# Tuning a nanobody against a GIY-YIG nuclease family protein

A glutamate on a helix is the most distinctive residue of this site, an acidic side chain among largely hydrophobic neighbours, with a stretch of β-sheet nearby. It belongs to the target, a GIY-YIG nuclease family protein from the Terrabacteria group. The structures and binding effects described here may be plausible, but all are computed and none is measured.

Target sequence: MKGRVRGMEELLEKVNKLPEEPGVYLFKDDAGQVLYVGKAVSLRHRVRSYFQGSQSPKVLALLEKARDLAYIVTANEVEALVLEANLIKQHRPRYNVVLKDDKTYPY

Starting nanobody: QVQLVETGGGLVQAGGSLRLSCAASGNISDFIRIGWYRQAPGKQRELVAAIYSGGSTYYADSVQGRFTISRDNAKNAVYLQMNSLTPEDTAVYFCNAARFSPANPAEVESYWGQGTQVTVSS

Computed backbone of the complex, before any changes:
């Protein structure tokens, strides 16, 4: 099993090979724990955006821990939304909670 | 390796109903997404309905309100109840299931049945 530097390189290779299809993506740590679930109109474009430009400190913390990526292509954006909500409910990923708390929404 | 077998297809008059079944050789509770697709001759395969591991569902606009997807974990099967059928519903219907690989959880395994023909006559 290779170290974190190699894990990041493998992660970036997976990101560059993502399809330009709608779907849901899951960032995972090196132990396989789901850190974050998101949806996309284009998996490739959306996930690449995490590694381009400036990111908030909480997004940077997510990326520091992320070592792997899983994804599921969906038929369209509406299915992606439903599947995303299902997976967030199922996995309760830390960074879905942490990143939403940054919005300061009254709920 | 998981095998999916669809049953319940056939010929039905417009306005009628059919119930499709998808029986799995593996444990369906392991799947994050189980869906029904259909493909008419000369058309692309399209998602008709899906049910997810948490119980939520998705329906294509063309079938919303007429079709119902459900799962029965005890029988290890997923069903598609199709009501108010029209000739435009004529297609081969396929069951599809996806899960995270037990051996490599970052990878998704996807399985397809062989399909069952549904023909709706006018």
């Amino acid at each position: 099993m290779k170290g974190r530097v190699r894990g990041m390189e493998e992660l970036l290779e997976k990101v560059n090979k993502l399809p330009e299809e709608p779907g849901v993506y899951l960032f995972k740590d090196d132990a396989g724990q789901v850190l974050y679930v998101g949806k996309a109109v284009s998996l490739r474009h959306r996930v690449r955006s995490y590694f381009q430009g400036s990111q908030s400190p909480k997004v940077l913390a997510l990326l520091e821990k992320a070592r792997d990526l899983a994804y599921i292509v969906t038929a369209n954006e509406v299915e992606a939304l439903v599947l995303e909500a299902n997976l967030i409910k199922q996995h309760r990923p830390r960074y879905n909670v942490v990143l939403k708390d940054d919005k300061t929404y009254p709920y | 390796q998981v095998q999916l077998v669809e049953t319940g297809g056939g010929l039905v008059q417009a306005g009628g109903s059919l119930r499709l079944s998808c029986a799995a050789s593996g444990n369906i509770s392991d799947f994050i997404r189980i869906g029904w697709y259909r493909q008419a001759p000369g058309k692309q395969r399209e998602l008709v309905a899906a049910i997810y591991s948490g119980g939520s569902t998705y329906y294509a606009d063309s079938v919303q309100g007429r079709f119902t997807i459900s799962r029965d974990n005890a029988k290890n099967a997923v069903y598609l109840q199709m009501n108010s059928l029209t000739p435009e519903d004529t297609a081969v219907y396929f069951c599809n299931a996806a899960r995270f690989s037990p051996a490599n959880p970052a990878e998704v395994e996807s399985y397809w049945g062989q399909g069952t023909q549904v023909t709706v006559s006018s």

Numbering runs sequentially along each chain, with no antibody scheme. At the start, nanobody Arg33 in CDR1 forms a salt bridge with that glutamate, target Glu79. CDR2 lies along the same helix, while Phe100 in CDR3 rests on the target's strands. Each variant is built on the current lead, the best design so far, and compared with it.

## Ala106Ser

Ala106Ser makes the modelled interaction stronger. This CDR3 alanine only brushes the target, whereas serine adds a hydroxyl that hydrogen-bonds to target Asp68. A small donor seems well suited to that carboxylate, and the change is carried forward.

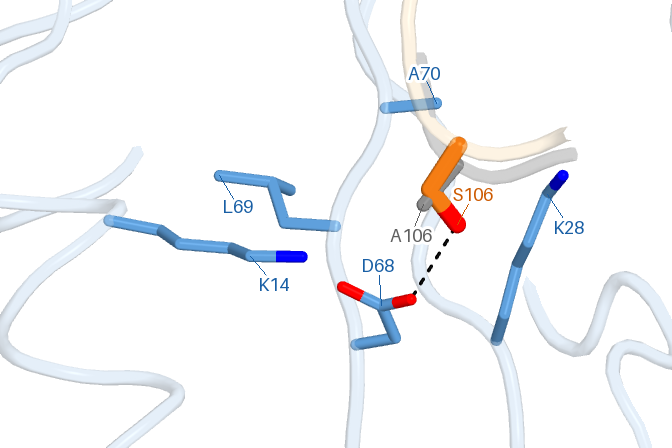
Ala106Ser near target Lys28, Asp68 and Ala70, with the old side chain gray, the new one orange and target residues blue. Dashes in these pictures mark polar contacts in a single prediction; the discussion ignores those that don't recur across predictions.

## Gly55Ala and Pro105Ser

With Gly55Ala and Pro105Ser, predicted affinity increases. Position 55 grazes target Asn86 before and after. Ser105 keeps proline's backbone hydrogen bond to target Lys28 and adds one through its side chain. That is the likelier source of the gain, though neither change is tested alone. Both join the current lead.

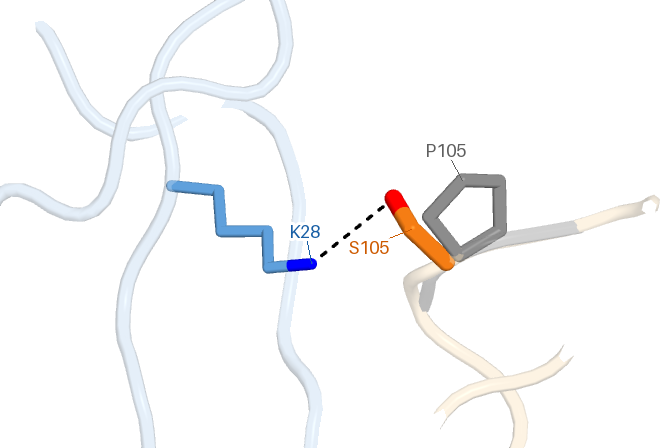
Pro105Ser beside target Lys28.

## Ala98Arg and Ala103Arg

The CDR3 pair Ala98Arg and Ala103Arg is expected to hurt. Neither alanine has a lasting target contact. Arg98 gains a hydrogen bond to the backbone of target Val73, but Arg103 finds no partner, and framework Leu47 loses contact with target Glu79. The pair is dropped.

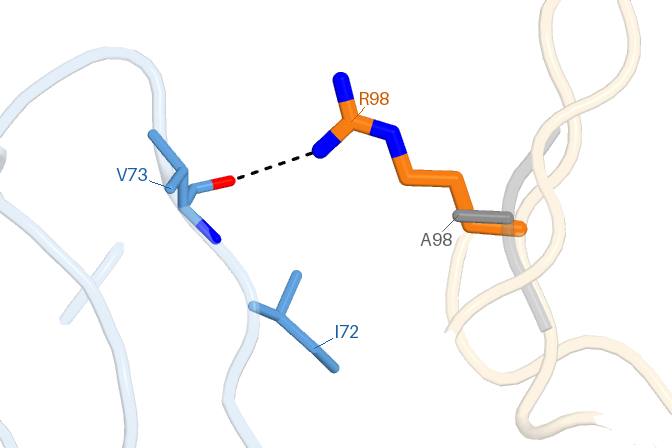
Ala98Arg beside target Ile72 and Val73.

## Thr57Ile, Tyr58His and Phe100Tyr

Combining Thr57Ile, Tyr58His and Phe100Tyr sharply decreases predicted affinity. The variant cannot be placed reliably, so its contacts are unknown. In the current lead, Thr57 hardly reaches the target, but Tyr58 lies against the helix and Phe100 covers target Leu26, Ala70 and Ile72. Disturbing either aromatic contact could be responsible.

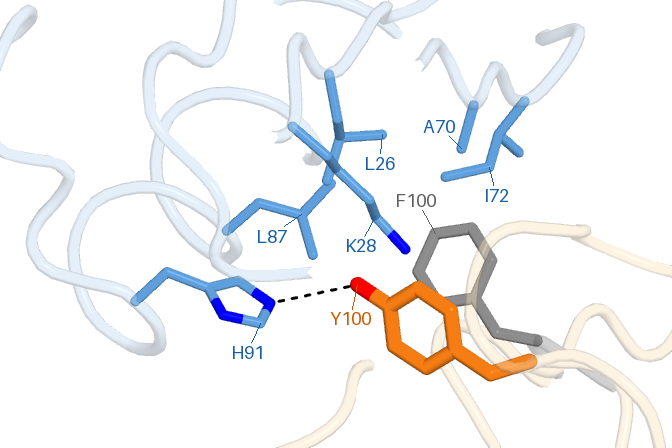
Phe100Tyr with target Leu26, Ala70 and Ile72.

## Ala98Arg

On its own, Ala98Arg weakens the modelled interaction. Arginine again reaches the backbone of target Val73, which alanine cannot do, so the contacts do not explain the loss. Possibly a hydrogen bond is too little compensation for bringing in a charge with no salt bridge. The current lead stands.

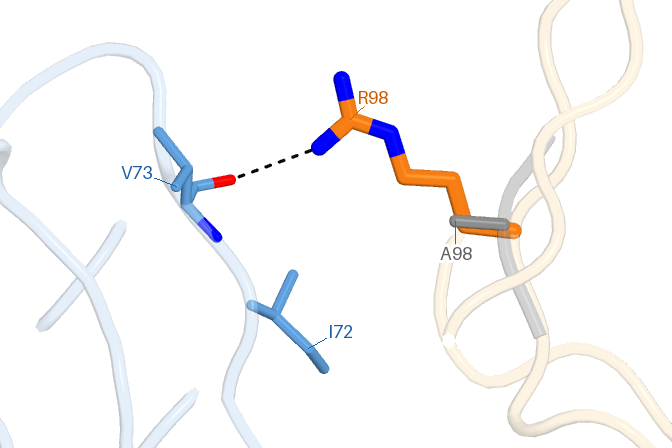
Ala98Arg with target Ile72 and Val73.

## Tyr52Arg, Ser56Leu and Ser106Leu

The modelled interaction gets much weaker with Tyr52Arg, Ser56Leu and Ser106Leu, and no trustworthy pose emerges. Ser56 is peripheral in the current lead, but Tyr52 hydrogen-bonds to target Glu79 and spreads across target Val82, Leu83 and Asn86. Arginine probably suits that partly hydrophobic surface poorly, and Leu106 cannot replace serine's bond to target Asp68.

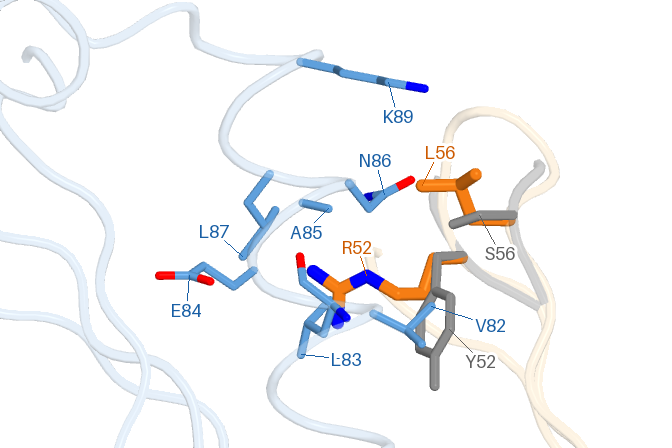
Tyr52Arg and Ser56Leu laid onto the earlier design's pose, near target Val82, Leu83 and Asn86.

## Arg33Ser, Ala98Arg and Phe100Trp

Together, Arg33Ser, Ala98Arg and Phe100Trp increase predicted affinity. Position 33 gives up its salt bridge to target Glu79, and Arg98 takes it over while also bonding to the backbone of target Val73. Trp100 covers the same hydrophobic patch as phenylalanine with a larger ring system. Elsewhere, Ile32 gains contact with target Leu83 and Ser106 with target Ala70, while Ser105 loses its side-chain bond to target Lys28.

Ala98Arg alone is unfavorable with Arg33 present, so a reasonable inference is that removing Arg33 frees the glutamate for it. Tryptophan may also contribute. All three changes enter the current lead.

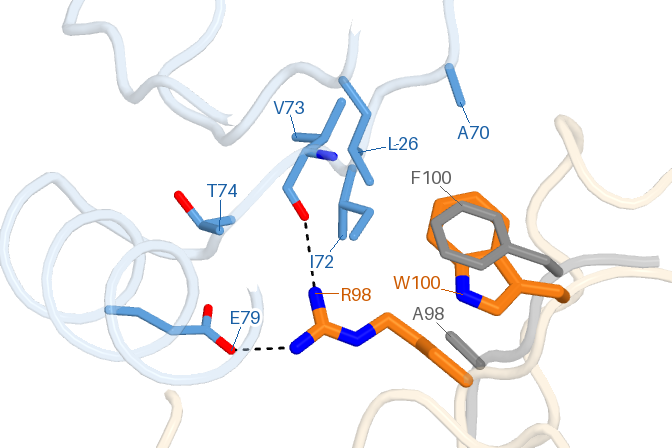
Phe100Trp and Ala98Arg with target Leu26, Ile72, Val73 and Glu79.

## Tyr52Gln

Predicted affinity decreases with Tyr52Gln. Glutamine still touches target Leu83 and Asn86 but loses target Val82 and the hydrogen bond to target Glu79. Nanobody Ile32 also slips off target Leu83. A flexible amide seems a poor substitute for the broad ring, so tyrosine stays.

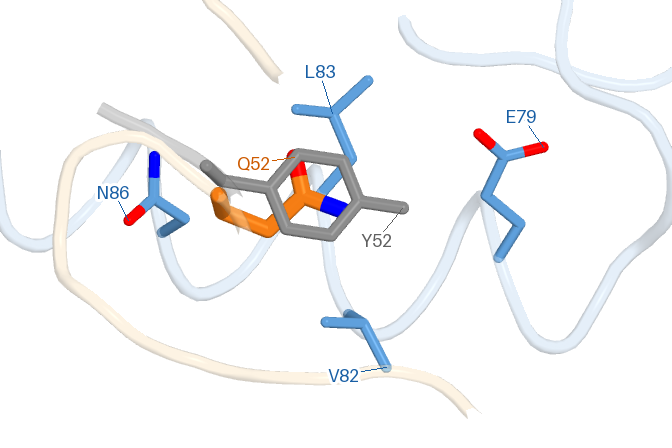
Tyr52Gln against target Glu79, Val82, Leu83 and Asn86.

## Ser106Trp

Ser106Trp is expected to hurt. In the current lead, serine hydrogen-bonds to target Lys28 and Asp68. Tryptophan leans on target Asp68 and Ala70 but makes neither bond, suggesting that these charged residues favor a polar partner over extra bulk.

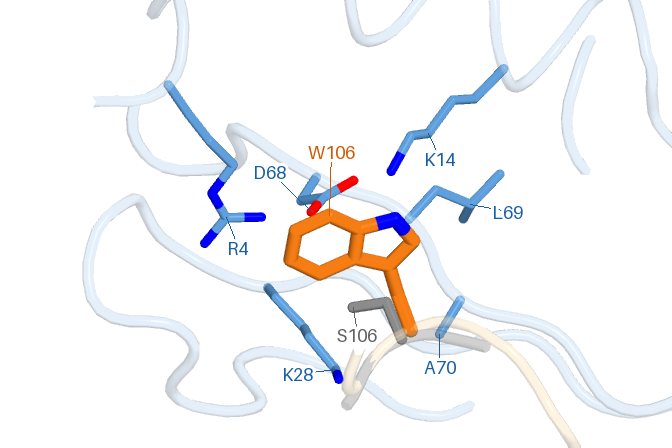
Ser106Trp near target Lys28, Asp68 and Ala70.

## Arg98Asn

Arg98Asn makes the modelled interaction far weaker. The salt bridge to target Glu79 and the bond to the backbone of target Val73 both vanish, and the pose shifts. Asparagine is neutral and probably too short, and Arg33 is no longer there to pair with the glutamate.

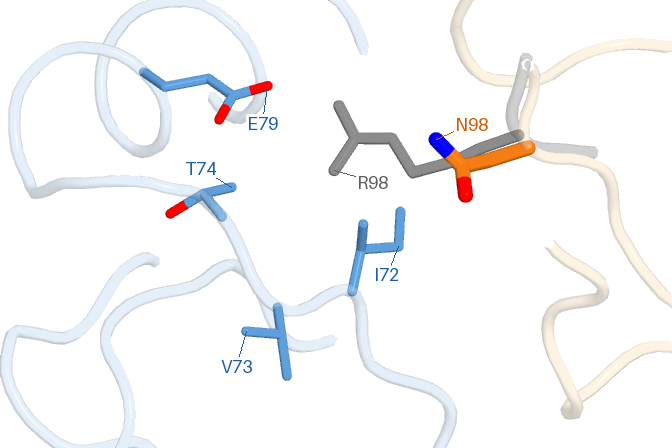
Arg98Asn with target Val73 and Glu79.

## Tyr58Gly and Trp100Phe

Pairing Tyr58Gly with Trp100Phe brings a large decrease in predicted affinity. Glycine loses tyrosine's hydrogen bond to target Asn76 and its packing against target Val78 and Glu79. Phe100 retains only target Leu26. Other contacts rearrange: for example, Tyr52 loses its bond to target Glu79 while nanobody Tyr37 gains one. Since phenylalanine serves in earlier leads, glycine is the stronger suspect, though it is not isolated.

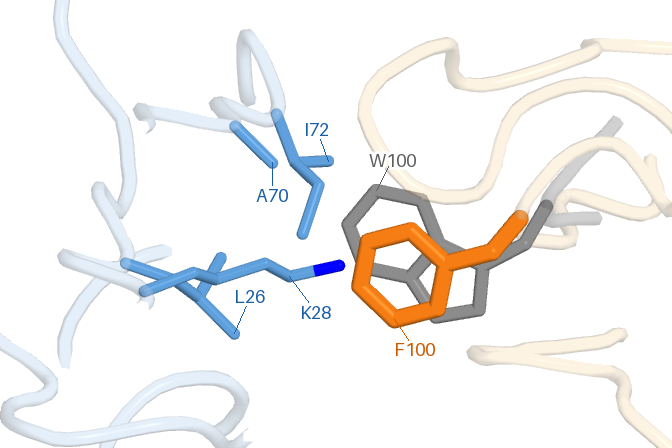
Trp100Phe with target Leu26, Ala70 and Ile72.

## Ile32Trp

The CDR1 change Ile32Trp is expected to hurt badly. Both side chains touch target Ile72 and Leu83, but CDR2 rearranges around target Asn86: Tyr52 and Gly54 lose their contacts with it, while Ser56 and the backbone of Ser53 gain hydrogen bonds. The bulky ring may displace the neighbouring loop, although these exchanges do not clearly explain so large a loss.

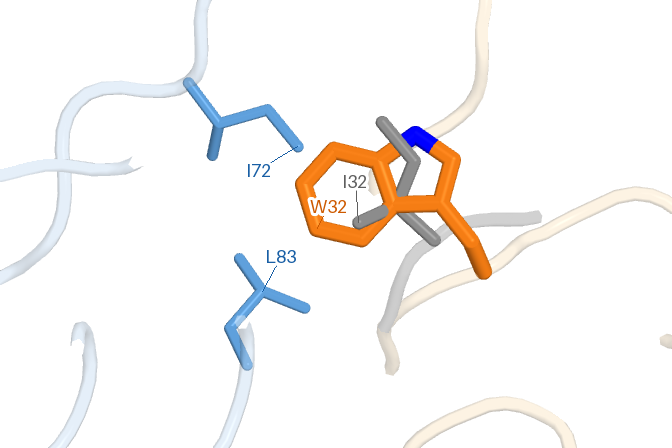
Ile32Trp beside target Ile72 and Leu83.

## Ile32Tyr, Tyr58Met and Ser106Asp

With Ile32Tyr, Tyr58Met and Ser106Asp, the modelled interaction gets much weaker. The nanobody adopts a different pose, with Tyr32 at target Leu12 and Asn16, Met58 at target Arg4 and Met8, and Asp106 paired with target Arg44. These contacts replace the old ones. In the original pose, Asp106 would face target Asp68, so charge repulsion may be one cause.

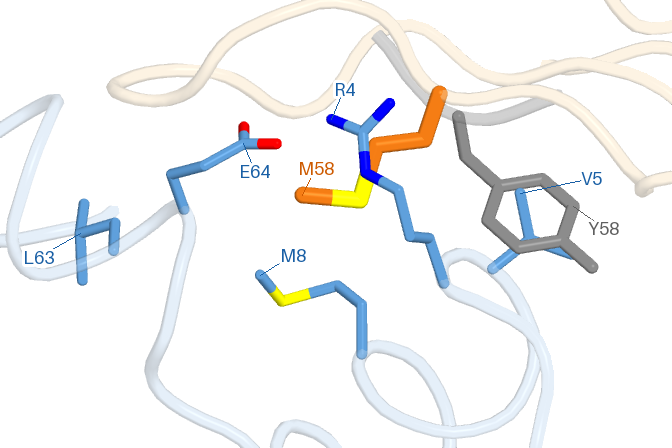
Tyr58Met near target Arg4 and Met8, with the old binder laid onto the new pose.

## Tyr58Pro

Predicted affinity decreases steeply with Tyr58Pro, and the model settles on no dependable pose. Proline has neither the aromatic ring that lies on the target helix nor the hydroxyl to bond with target Asn76. It may also distort the nanobody's backbone.

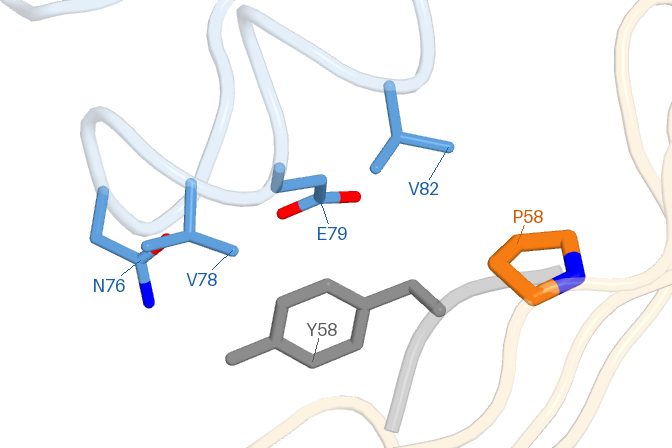
Tyr58Pro with target Asn76, Val78, Glu79 and Val82.

## Tyr52Ser, Gly54Glu and Ser106Leu

Tyr52Ser, Gly54Glu and Ser106Leu are expected to hurt greatly as a set. The placement is uncertain, leaving only the old contacts as a guide. The changes remove a ring from the target helix, add bulk and charge where Gly54 makes a backbone bond with target Asn86, and delete the hydroxyl facing target Lys28 and Asp68. Any of these could matter.

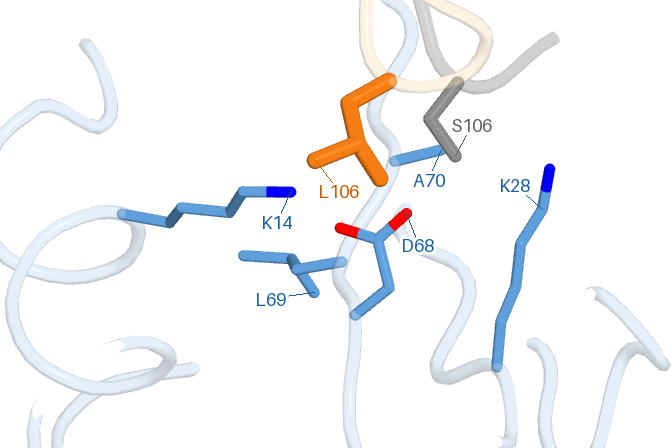
Ser106Leu laid onto the earlier design's pose, near target Lys28, Asp68 and Ala70.

## Ile32Val, Tyr52Phe and Ser105Gly

The variant with Ile32Val, Tyr52Phe and Ser105Gly has a weaker modelled interaction. Phe52 preserves the ring contacts but cannot hydrogen-bond to target Glu79, and the shorter Val32 no longer reaches target Leu83. Gly105 keeps the backbone bond to target Lys28, which points toward the other two changes.

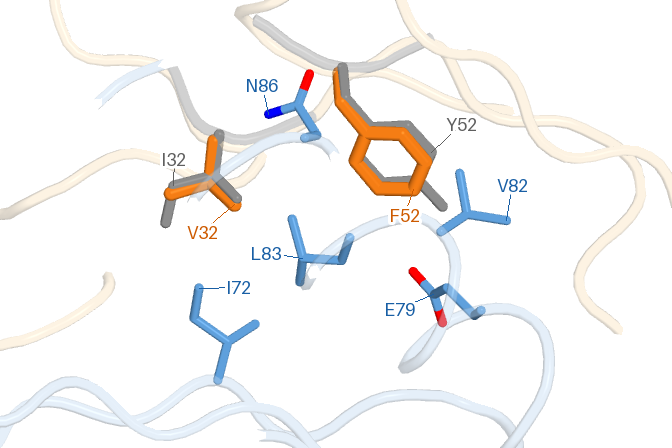
Tyr52Phe and Ile32Val with target Ile72, Glu79 and Leu83.

## Ser53Arg and Arg98Leu

Ser53Arg plus Arg98Leu decreases predicted affinity by a wide margin, leaving no credible pose. Leucine cannot reproduce arginine's polar bonds to target Val73 and Glu79. At position 53, arginine may be too long for the spot where serine bonds to target Asn86 and Gln90.

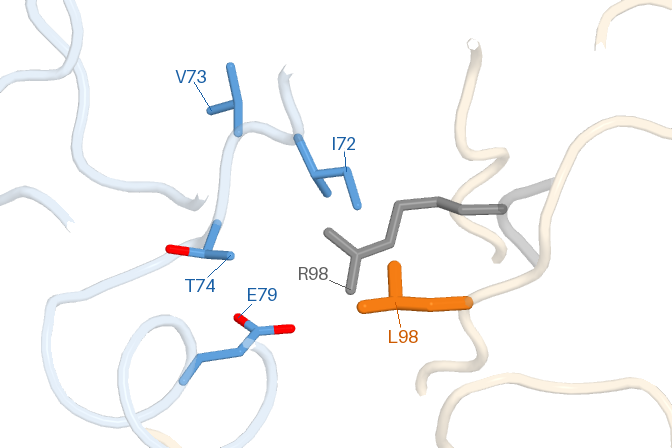
Arg98Leu with target Val73 and Glu79.

## Arg98Asn and Ser106Ala

A far weaker modelled interaction follows from Arg98Asn and Ser106Ala. The new contacts cannot be assigned with confidence, but the charge facing target Glu79 and the hydroxyl facing target Lys28 and Asp68 are gone. Arg98Asn is very costly alone, so it could account for most of this.

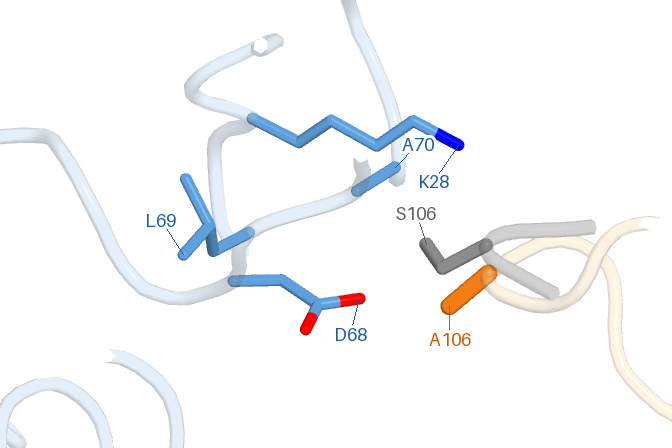
Ser106Ala laid onto the earlier design's pose, near target Lys28 and Asp68.

## Tyr52Phe and Ser105Asn

Tyr52Phe with Ser105Asn is expected to hurt. Asn105 retains the backbone bond to target Lys28. Phe52 stays against target Val82, Leu83 and Asn86 but loses target Glu79, and Ile32 parts from target Leu83. Both Phe52 variants suggest that the tyrosine hydroxyl matters, though neither isolates it.

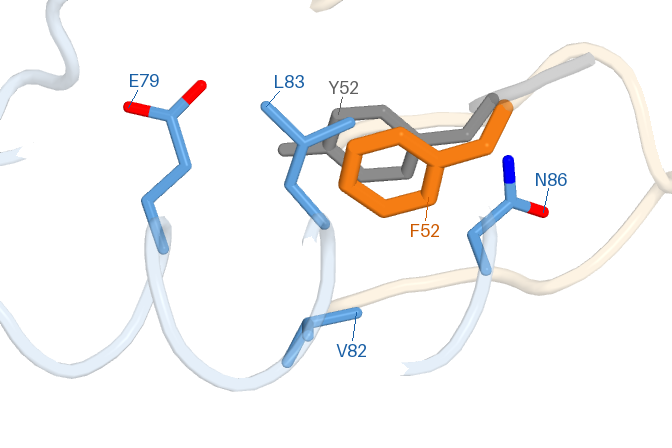
Tyr52Phe against target Glu79, Val82, Leu83 and Asn86.

## The resulting design

The best design overall carries Arg33Ser, Gly55Ala, Ala98Arg, Phe100Trp, Pro105Ser and Ala106Ser. Its interface is confidently predicted, and its modelled interaction is far stronger than the starting nanobody's.

Final sequence: QVQLVETGGGLVQAGGSLRLSCAASGNISDFISIGWYRQAPGKQRELVAAIYSGASTYYADSVQGRFTISRDNAKNAVYLQMNSLTPEDTAVYFCNARRWSPANSSEVESYWGQGTQVTVSS

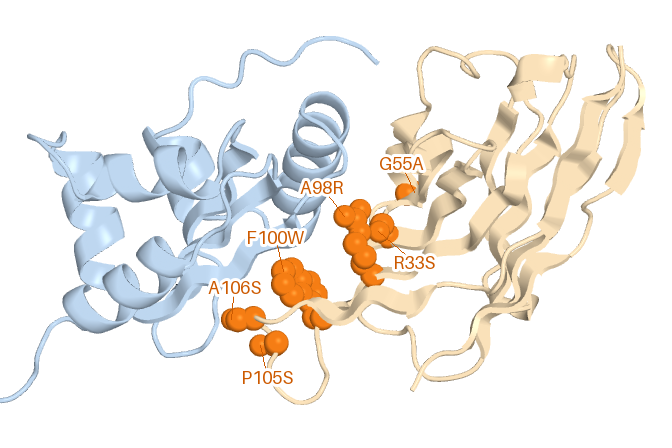
The whole final complex, with the target pale blue, the binder pale orange and side chains that differ from the start as orange spheres.

## What this target wants from a binder

The predictions favor surrounding target Glu79 with an arginine and tyrosines. Nanobody Arg98 supplies the salt bridge and reaches the target backbone, but is favored only in the combination that includes Ser33 and Trp100. Tyr52 and Tyr58 lay their rings on the helix and hydrogen-bond to target Glu79 and Asn76, respectively. Further along, the small Ser53 and Gly54 serve the region of target Asn86 and Gln90.

On the strands, the models prefer a large aromatic at position 100 over target Leu26, Ala70 and Ile72, with isoleucine at 32 spanning target Ile72 and Leu83. Target Lys28 and Asp68 favor a small hydroxyl side chain at 106, supported by the backbone at 105.

The predictions argue against replacing either tyrosine, putting bulky rings at 32 or 106, adding arginines with no acidic partner, and making position 98 neutral once it holds the salt bridge.